# Redesigning a minibinder against a MarR family transcriptional regulator

The target was a MarR family transcriptional regulator from Oscillospiraceae.

Target sequence: MICQNLVEELEEAYTLITVVEEEMVENAKKLDLSLAEVHMLQAIGKNKEKGRTISELAAERYITLSSVTIAVNKLARKGYVLKTKAQRDGRVVYARLTEQGERVDRLYRRFHQSLAHNMVEGFSEEEKQVLLKGIGRLNNFLQHRIEKMEASK

Starting binder sequence: MTEEELRELARRIIREIEEAIGPENKGPLTFADEYEAMTNIIDEYNRRPGDKPLTRDEVFEIIEEELDIVNERRRKQ

Co-folded model of the target and the binder:
Amino acid sequence: MICQNLVEELEEAYTLITVVEEEMVENAKKLDLSLAEVHMLQAIGKNKEKGRTISELAAERYITLSSVTIAVNKLARKGYVLKTKAQRDGRVVYARLTEQGERVDRLYRRFHQSLAHNMVEGFSEEEKQVLLKGIGRLNNFLQHRIEKMEASK
Amino acid sequence: MTEEELRELARRIIREIEEAIGPENKGPLTFADEYEAMTNIIDEYNRRPGDKPLTRDEVFEIIEEELDIVNERRRKQ
Repeated sequence: MICQNLVEELEEAYTLITVVEEEMVENAKKLDLSLAEVHMLQAIGKNKEKGRTISELAAERYITLSSVTIAVNKLARKGYVLKTKAQRDGRVVYARLTEQGERVDRLYRRFHQSLAHNMVEGFSEEEKQVLLKGIGRLNNFLQHRIEKMEASK
Repeated sequence: MTEEELRELARRIIREIEEAIGPENKGPLTFADEYEAMTNIIDEYNRRPGDKPLTRDEVFEIIEEELDIVNERRRKQ
């Protein structure tokens, strides 16, 4: 009973979040960005100072190095990303956000911050910890499943 | 430009965007409207001559705070 309700809620939340995120990006026509590109900007923005390597981005996004390279190059041509070479090894390429890229990343993160705030508003600290535990278990399950997928390739 | 001058600039530009949206469109500003606001505020901030004591992060944070204030007001409408 509770597990079936949870399944239904997870399915609906995934669908609704996807619909809202697509609409947010499509309505911002001036940006000329896809949702996948916005998610790449967020991944790059996790280290504002140094940026992130192509390998780090591929691992986090669960996609190929070539896919990341194509996305990063496209974002660089659009003015959202700068590529730099590592000081110690010129073959290592870092992607970091331009000021324009940081605008997108910061504003898009505000949506996720709002979701989290609305989810836990009115919860006690104990209730918040139970929620975090449940989400953590879901994440662990999904990570393990992804690892099995990669091991069978 | 001082922090208070930046806040006044932000408030003016956000108000102009709200006027363009019109009274029939309720609720928080869209992602596109926030992007337009941030771009216009930063562009004007960067064009201003003189010392700029605020760091880049401080500029972003101040603009985000003013957007939060506006969006809270719009939610109550």

The structures and binding outcomes reported here were all computed by structure prediction; none was measured.

## Helix 3 of the binder and the target's arginines

The binder was changed by E61D, and what followed for binding was a predicted enhancement. E61, on helix 3, had sat near the target's R106 without engaging it firmly; D61 formed a salt bridge with it. Nearby, the binder's E64 and L67 now packed against the target's R110, while Y35 and T39 on helix 2 gave up contacts with R103. The shorter acid probably kept the useful negative charge in a better position. D61 entered the working design.

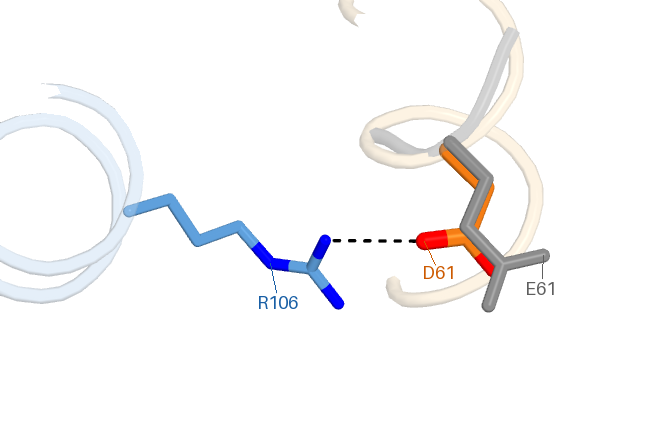
Close-up of E61D beside the target's R106, with the old side chain gray, the new one orange and the target blue. Only one of the repeated predictions is pictured each time, with dashes for its possible hydrogen bonds; only those that persist from model to model count as bonds in the text.

The next mutant, E34M/T39S/L67M, was predicted to bind the target far less tightly than the working design. On helix 2, E34 had packed on the target's L107 and paired with R110, and T39 had lain close to R103. On helix 3, L67 had packed on R110. The model gave no dependable placement for the mutant, so its new contacts are unknown. Methionine cannot replace E34's charge opposite R110, a likely cost, but the changes were not separated. The working design was kept.

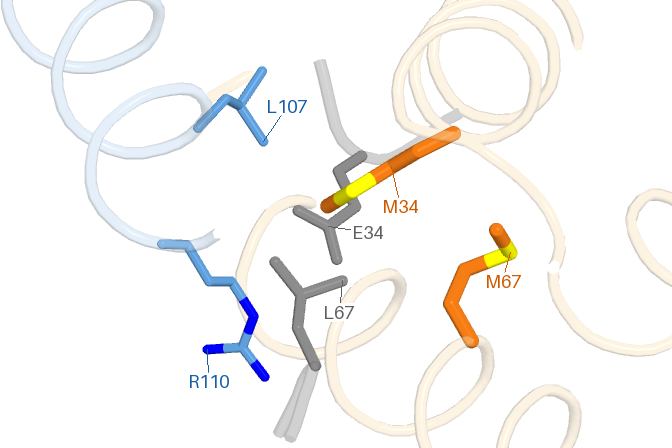
Close-up of E34M and L67M near the target's L107 and R110.

For the M38V/I42W/R56V mutant, the predicted affinity declined sharply. On helix 2, V38 still packed on the target's R103 and L107, as M38 had, but W42 left R103 to pack on and hydrogen-bond with E99. On helix 3, R56 had packed on E99 and formed a salt bridge with E102; V56 only came near E102. Loss of that positive charge may have mattered, though the other changes could share the blame. The working design did not change.

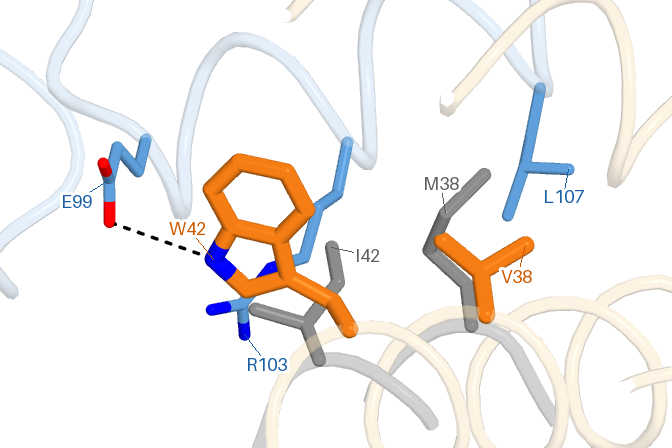
Close-up of M38V and I42W near the target's E99, R103 and L107.

## Outside the contact surface, and the ends of the helices

The combination I17V/D33E/I69K seemed to help binding, by prediction. These positions lie on helices 1, 2 and 3 respectively, and none made a steady target contact before or after. Elsewhere, the binder's A32 began packing on the target's N27, and the side chain of R56 hydrogen-bonded to the backbone of L97. Those gains are modest, and the contacts do not show how the changes produced them or which change mattered. All three were carried forward.

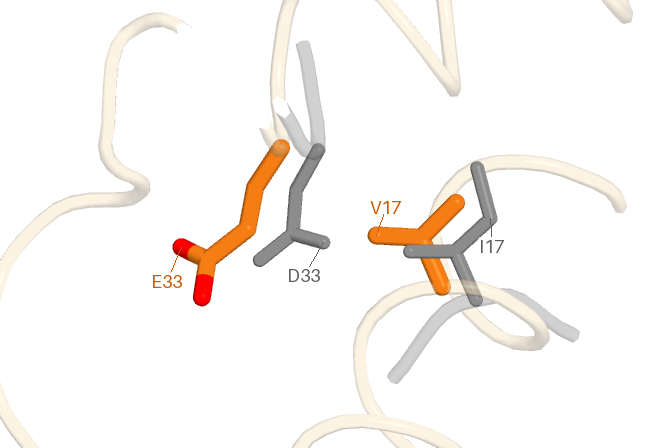
Close-up of I17V and D33E, with no target residue close enough to be drawn.

The effect of I42S/D68K was predicted to be strongly unfavorable for binding. On helix 2, I42 had packed on the target's R103; S42 hydrogen-bonded to it instead. On helix 3, D68 had held a salt bridge with R110, whereas K68 merely sat near it. The binder's F31 and Y35 gained contacts, but R56 lost its bond to L97 and L67 its packing on R110. Placing lysine near arginine sets like charges together, a probable penalty, although I42S was not tested apart from it. The working design stood.

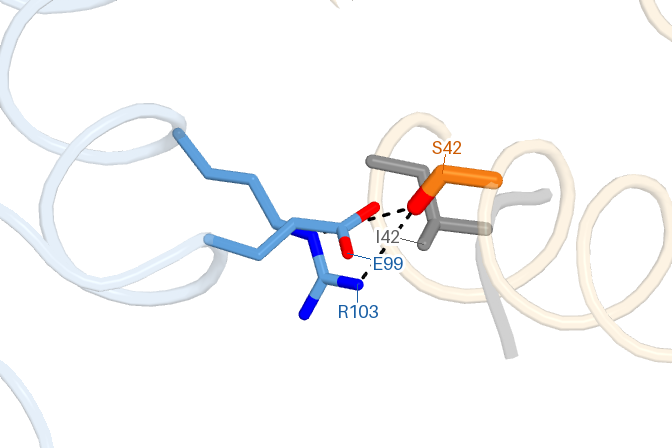
Close-up of I42S near the target's E99 and R103.

According to the structural model, M38L/L67Y/D68W greatly decreased binding to the target. M38 had packed on the target's R103 and L107, L67 on R110, and D68 had paired with R110. No reliable arrangement of the mutant emerged, so the replacements' contacts cannot be read. Tryptophan lacks the negative charge D68 offered R110, which may be part of the reason; the individual contributions remain unknown. The working design was retained.

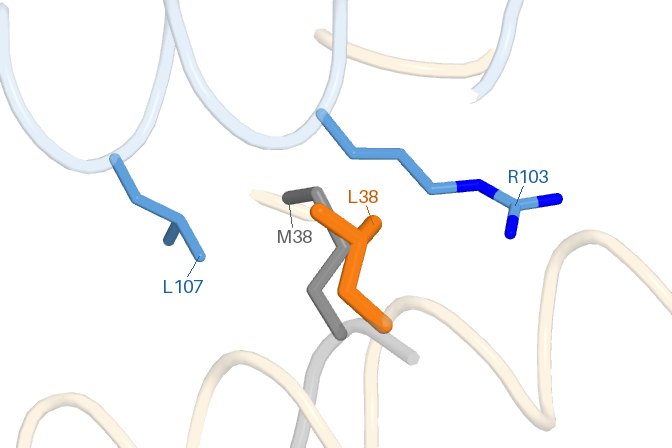
Close-up of M38L near the target's R103 and L107.

## Aromatic and charged anchors

The binder was changed by F60E, and the result was a large predicted impairment. On helix 3, F60 had packed across the target's E99, E102, R103 and R106. E60 kept only R106, adding a salt bridge to it. Y35 and T39 gained contacts with R103, but D43 lost its salt bridge there, and A32 and N46 lost theirs with N27 and E99. The new charge pair apparently did not repay the loss of broad aromatic packing. F60 stayed.

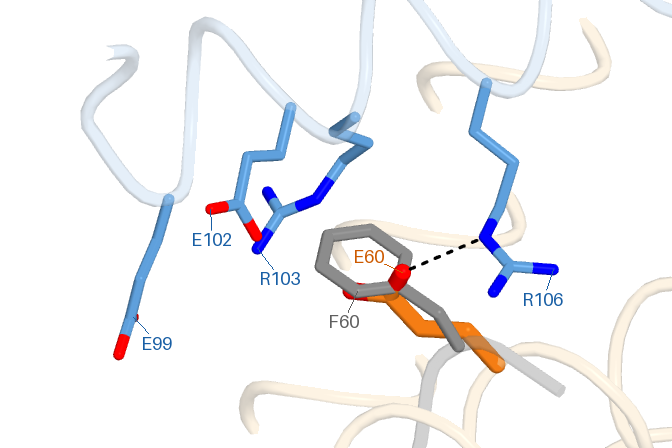
Close-up of F60E near the target's E99, E102, R103 and R106.

The D43E/R56Y/L67S mutant was predicted to bind far less tightly than the working design. D43, on helix 2, had formed a salt bridge with the target's R103. On helix 3, R56 had engaged E99, E102 and the backbone of L97, and L67 had packed on R110. The mutant's interface could not be modelled with confidence. Tyrosine cannot supply the positive charge that R56 offered E102, a plausible contributor among several. None of the changes was adopted.

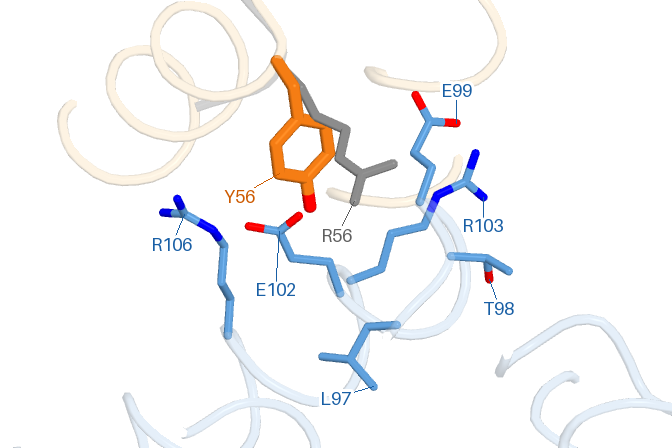
R56Y laid onto the earlier design's pose, near the target's L97, T98, E99, E102, R103 and R106.

For the F31Y/I42V/L67D mutant, the predicted affinity fell steeply. F31, on helix 2, had packed among the target's M24, A28, L31, L107 and Y108; I42 had packed on R103 and L67 on R110. No trustworthy pose was available for the replacements. Tyrosine would bring a polar hydroxyl into F31's largely nonpolar surroundings, which may have hurt, but this mutant cannot isolate that effect. The working design was unchanged.

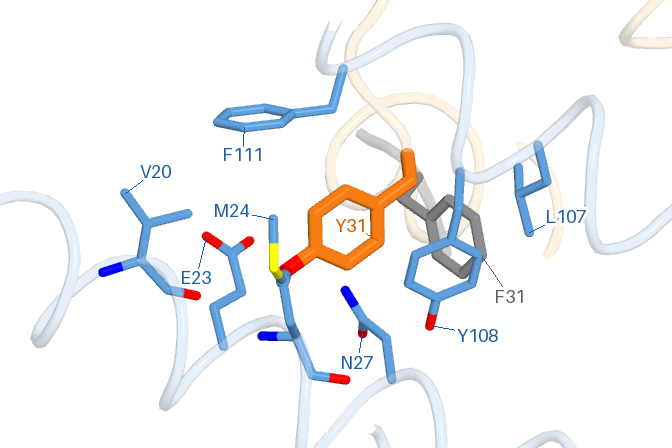
Close-up of F31Y near the target's V20, E23, M24, N27, L107, Y108 and F111.

## Acid length and packing near R103 and R110

The D43E/L67Y/D68E mutant seemed to hurt binding, by a plain margin in the predictions. E43 came near the target's R103 but lost the salt bridge D43 had made. Y67 packed on both L107 and R110, where L67 had reached only R110, and E68 preserved D68's salt bridge with R110. The longer acid at position 43 may have been less well placed, despite its unchanged charge. The working design was left alone.

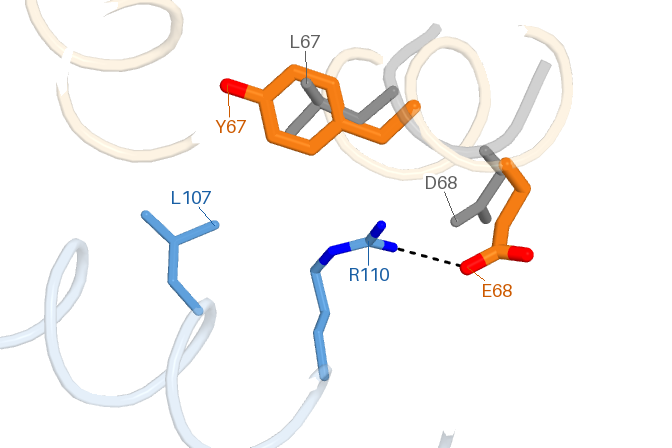
Close-up of L67Y and D68E near the target's L107 and R110.

The effect of A32S/F60W was predicted to be highly unfavorable for binding. On helix 2, S32 kept A32's packing on the target's A28 but lost N27. On helix 3, W60 still packed on E102, R103 and R106 but no longer on E99, and R56 lost its contacts with E99 and the backbone of L97. Tryptophan's greater bulk may have disturbed the fit, though A32S came with it. Neither change was kept.

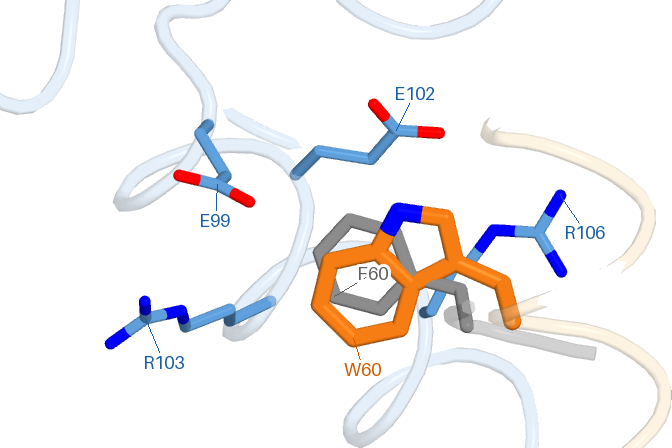
Close-up of F60W near the target's E99, E102, R103 and R106.

According to the structural model, I42N/L67D strongly decreased binding to the target. N42 hydrogen-bonded to the target's E99 rather than packing on R103 as I42 had. D67 packed on R110 like L67 and also formed a salt bridge with it. Meanwhile D43 lost its salt bridge with R103, and R56 its bond to L97. Replacing nonpolar I42 with a polar residue may have weakened the packing, but the pair was not separated. The working design persisted.

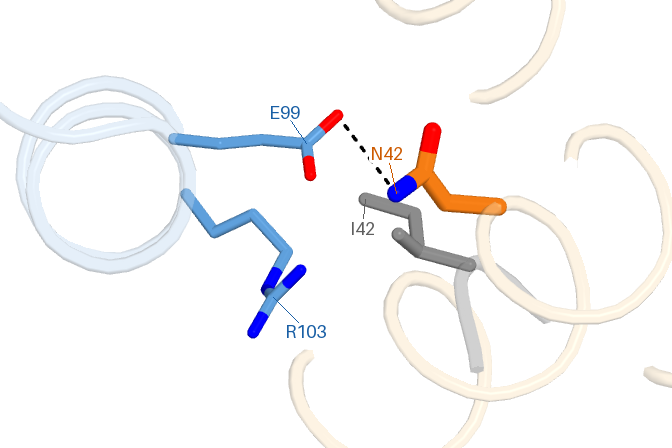
Close-up of I42N near the target's E99 and R103.

## E64 and its neighbors

The binder was changed by E64V, with a severe predicted impairment of binding. On helix 3, E64 had packed on the target's R106 and R110, formed a salt bridge with R106 and hydrogen-bonded to R110 through its own backbone. V64 retained only packing on R110. Y35 and T39 gained contacts, while N46, R56 and L67 lost some. The missing negative charge is the likeliest reason. E64 remained.

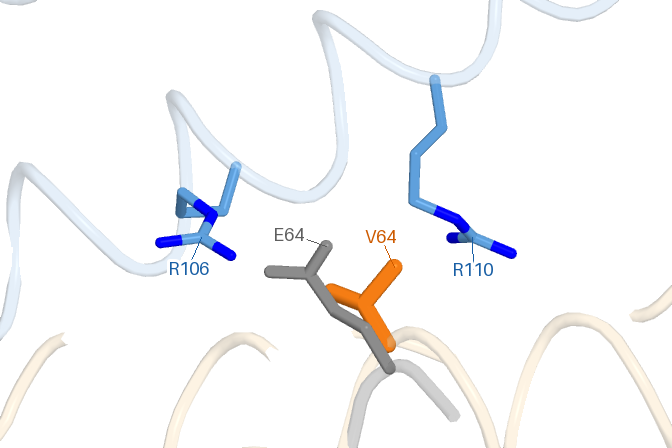
Close-up of E64V near the target's R106 and R110.

The M38I/D57S/E64L mutant was predicted to bind much less tightly than the working design. I38 only approached the target's L107, losing M38's packing there and on R103. S57, on helix 3, hydrogen-bonded to R106 in place of D57's salt bridges with K48 and R106. L64 still packed on R106 and R110 but lost E64's salt bridge and backbone hydrogen bond. Removing negative charges opposite basic residues probably contributed, without singling out one change. The working design was kept.

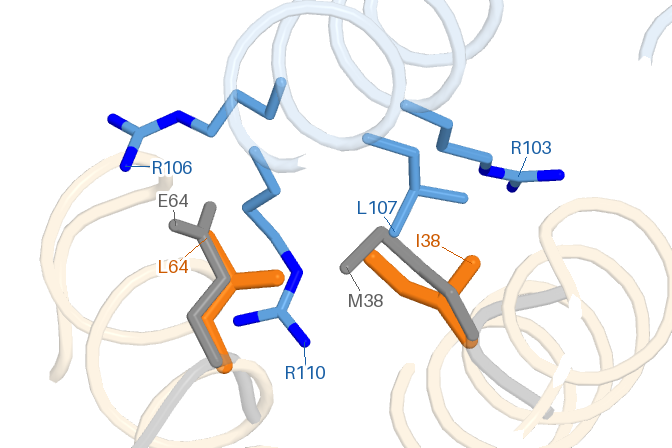
Close-up of E64L and M38I near the target's R103, R106, L107 and R110.

For the F31Q mutant, the predicted affinity dropped markedly. F31 had packed on the target's M24, A28, L31, L107 and Y108; Q31 had no pose firm enough to interpret. A polar side chain probably suited that mostly nonpolar site poorly. As the only change, F31Q carries the result itself. F31 was retained.

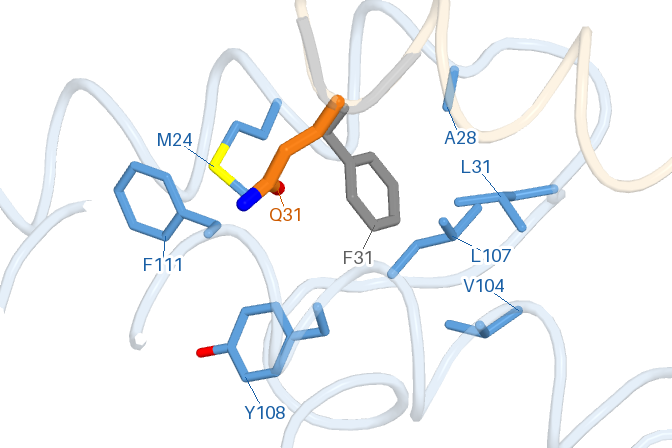
F31Q laid onto the earlier design's pose, near the target's M24, A28, L31, V104, L107, Y108 and F111.

The E64K change seemed to hurt binding badly, again by prediction. E64 had met the target's R106 and R110 with packing, a salt bridge and a backbone hydrogen bond. The model did not settle on a clear position for K64. Lysine reverses the charge and would probably be repelled by the arginines. E64 was kept.

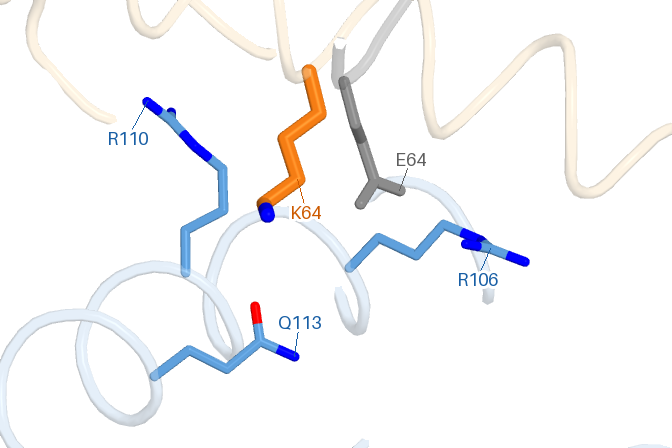
Close-up of E64K near the target's R106, R110 and Q113.

## Helix 2 and helix 3 across R103, L107 and R110

The effect of T39N/L67F was predicted to be favorable for binding. N39, on helix 2, hydrogen-bonded to the target's R103, which T39 had only approached. F67, on helix 3, packed on L107 as well as R110, and Y35 gained packing on V104. Phenylalanine's larger nonpolar surface may explain the added packing, but the two changes were not tested apart. Both joined the working design.

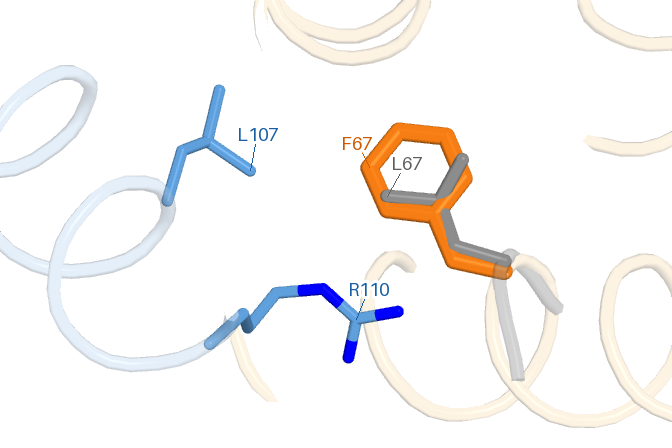
Close-up of L67F near the target's L107 and R110.

According to the structural model, R56D/D61E plainly decreased binding to the target. D56 lost every steady contact R56 had made with the target's L97, E99 and E102. E61 lay near R106 without D61's salt bridge, and F60 lost its packing on E99. An acid at position 56 would face the target's acids with like charge, a probable drawback, though D61E may also have contributed. The working design was not altered.

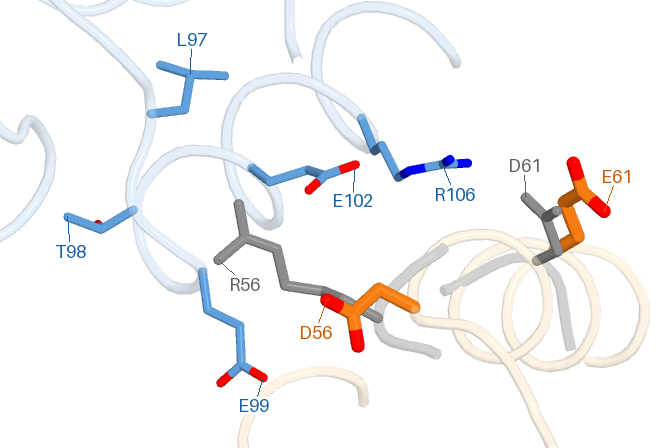
Close-up of R56D and D61E near the target's L97, T98, E99, E102 and R106.

## The best design and what the target favors

The best design overall carried I17V/D33E/T39N/E61D/L67F/I69K relative to the start. It was predicted to bind far better than the starting binder, with a confidently modelled interface.

Final binder sequence: MTEEELRELARRIIREVEEAIGPENKGPLTFAEEYEAMNNIIDEYNRRPGDKPLTRDEVFDIIEEEFDKVNERRRKQ

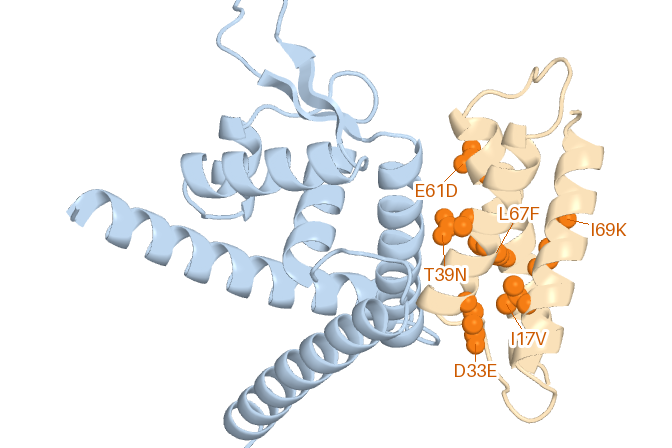
The whole final complex, with the target pale blue, the binder pale orange and the side chains that differ from the start shown as orange spheres.

The predictions favor a binder that presents acids to the target's basic residues: E64 and D61 to R106, D43 to R103, and E34 and D68 to R110. E64 has the clearest support, since valine and lysine each failed alone in the predictions. Acid length also matters at position 61, where aspartate alone did better than glutamate. R56 serves the opposite role, bringing positive charge to E102; every replacement there came in a weaker combination.

F31 should stay aromatic and nonpolar, and F60 should keep its broad packing; glutamine at 31 and glutamate at 60 were each heavily penalized alone. M38 and I42 are best left as they are, although their replacements were always tested in company. At position 67, phenylalanine looks promising beside N39, but neither has been isolated. The benefit of the changes at 17, 33 and 69 remains unexplained by contacts. The main things to avoid are positive charge facing the arginines, negative charge facing E102, and polar groups in place of F31.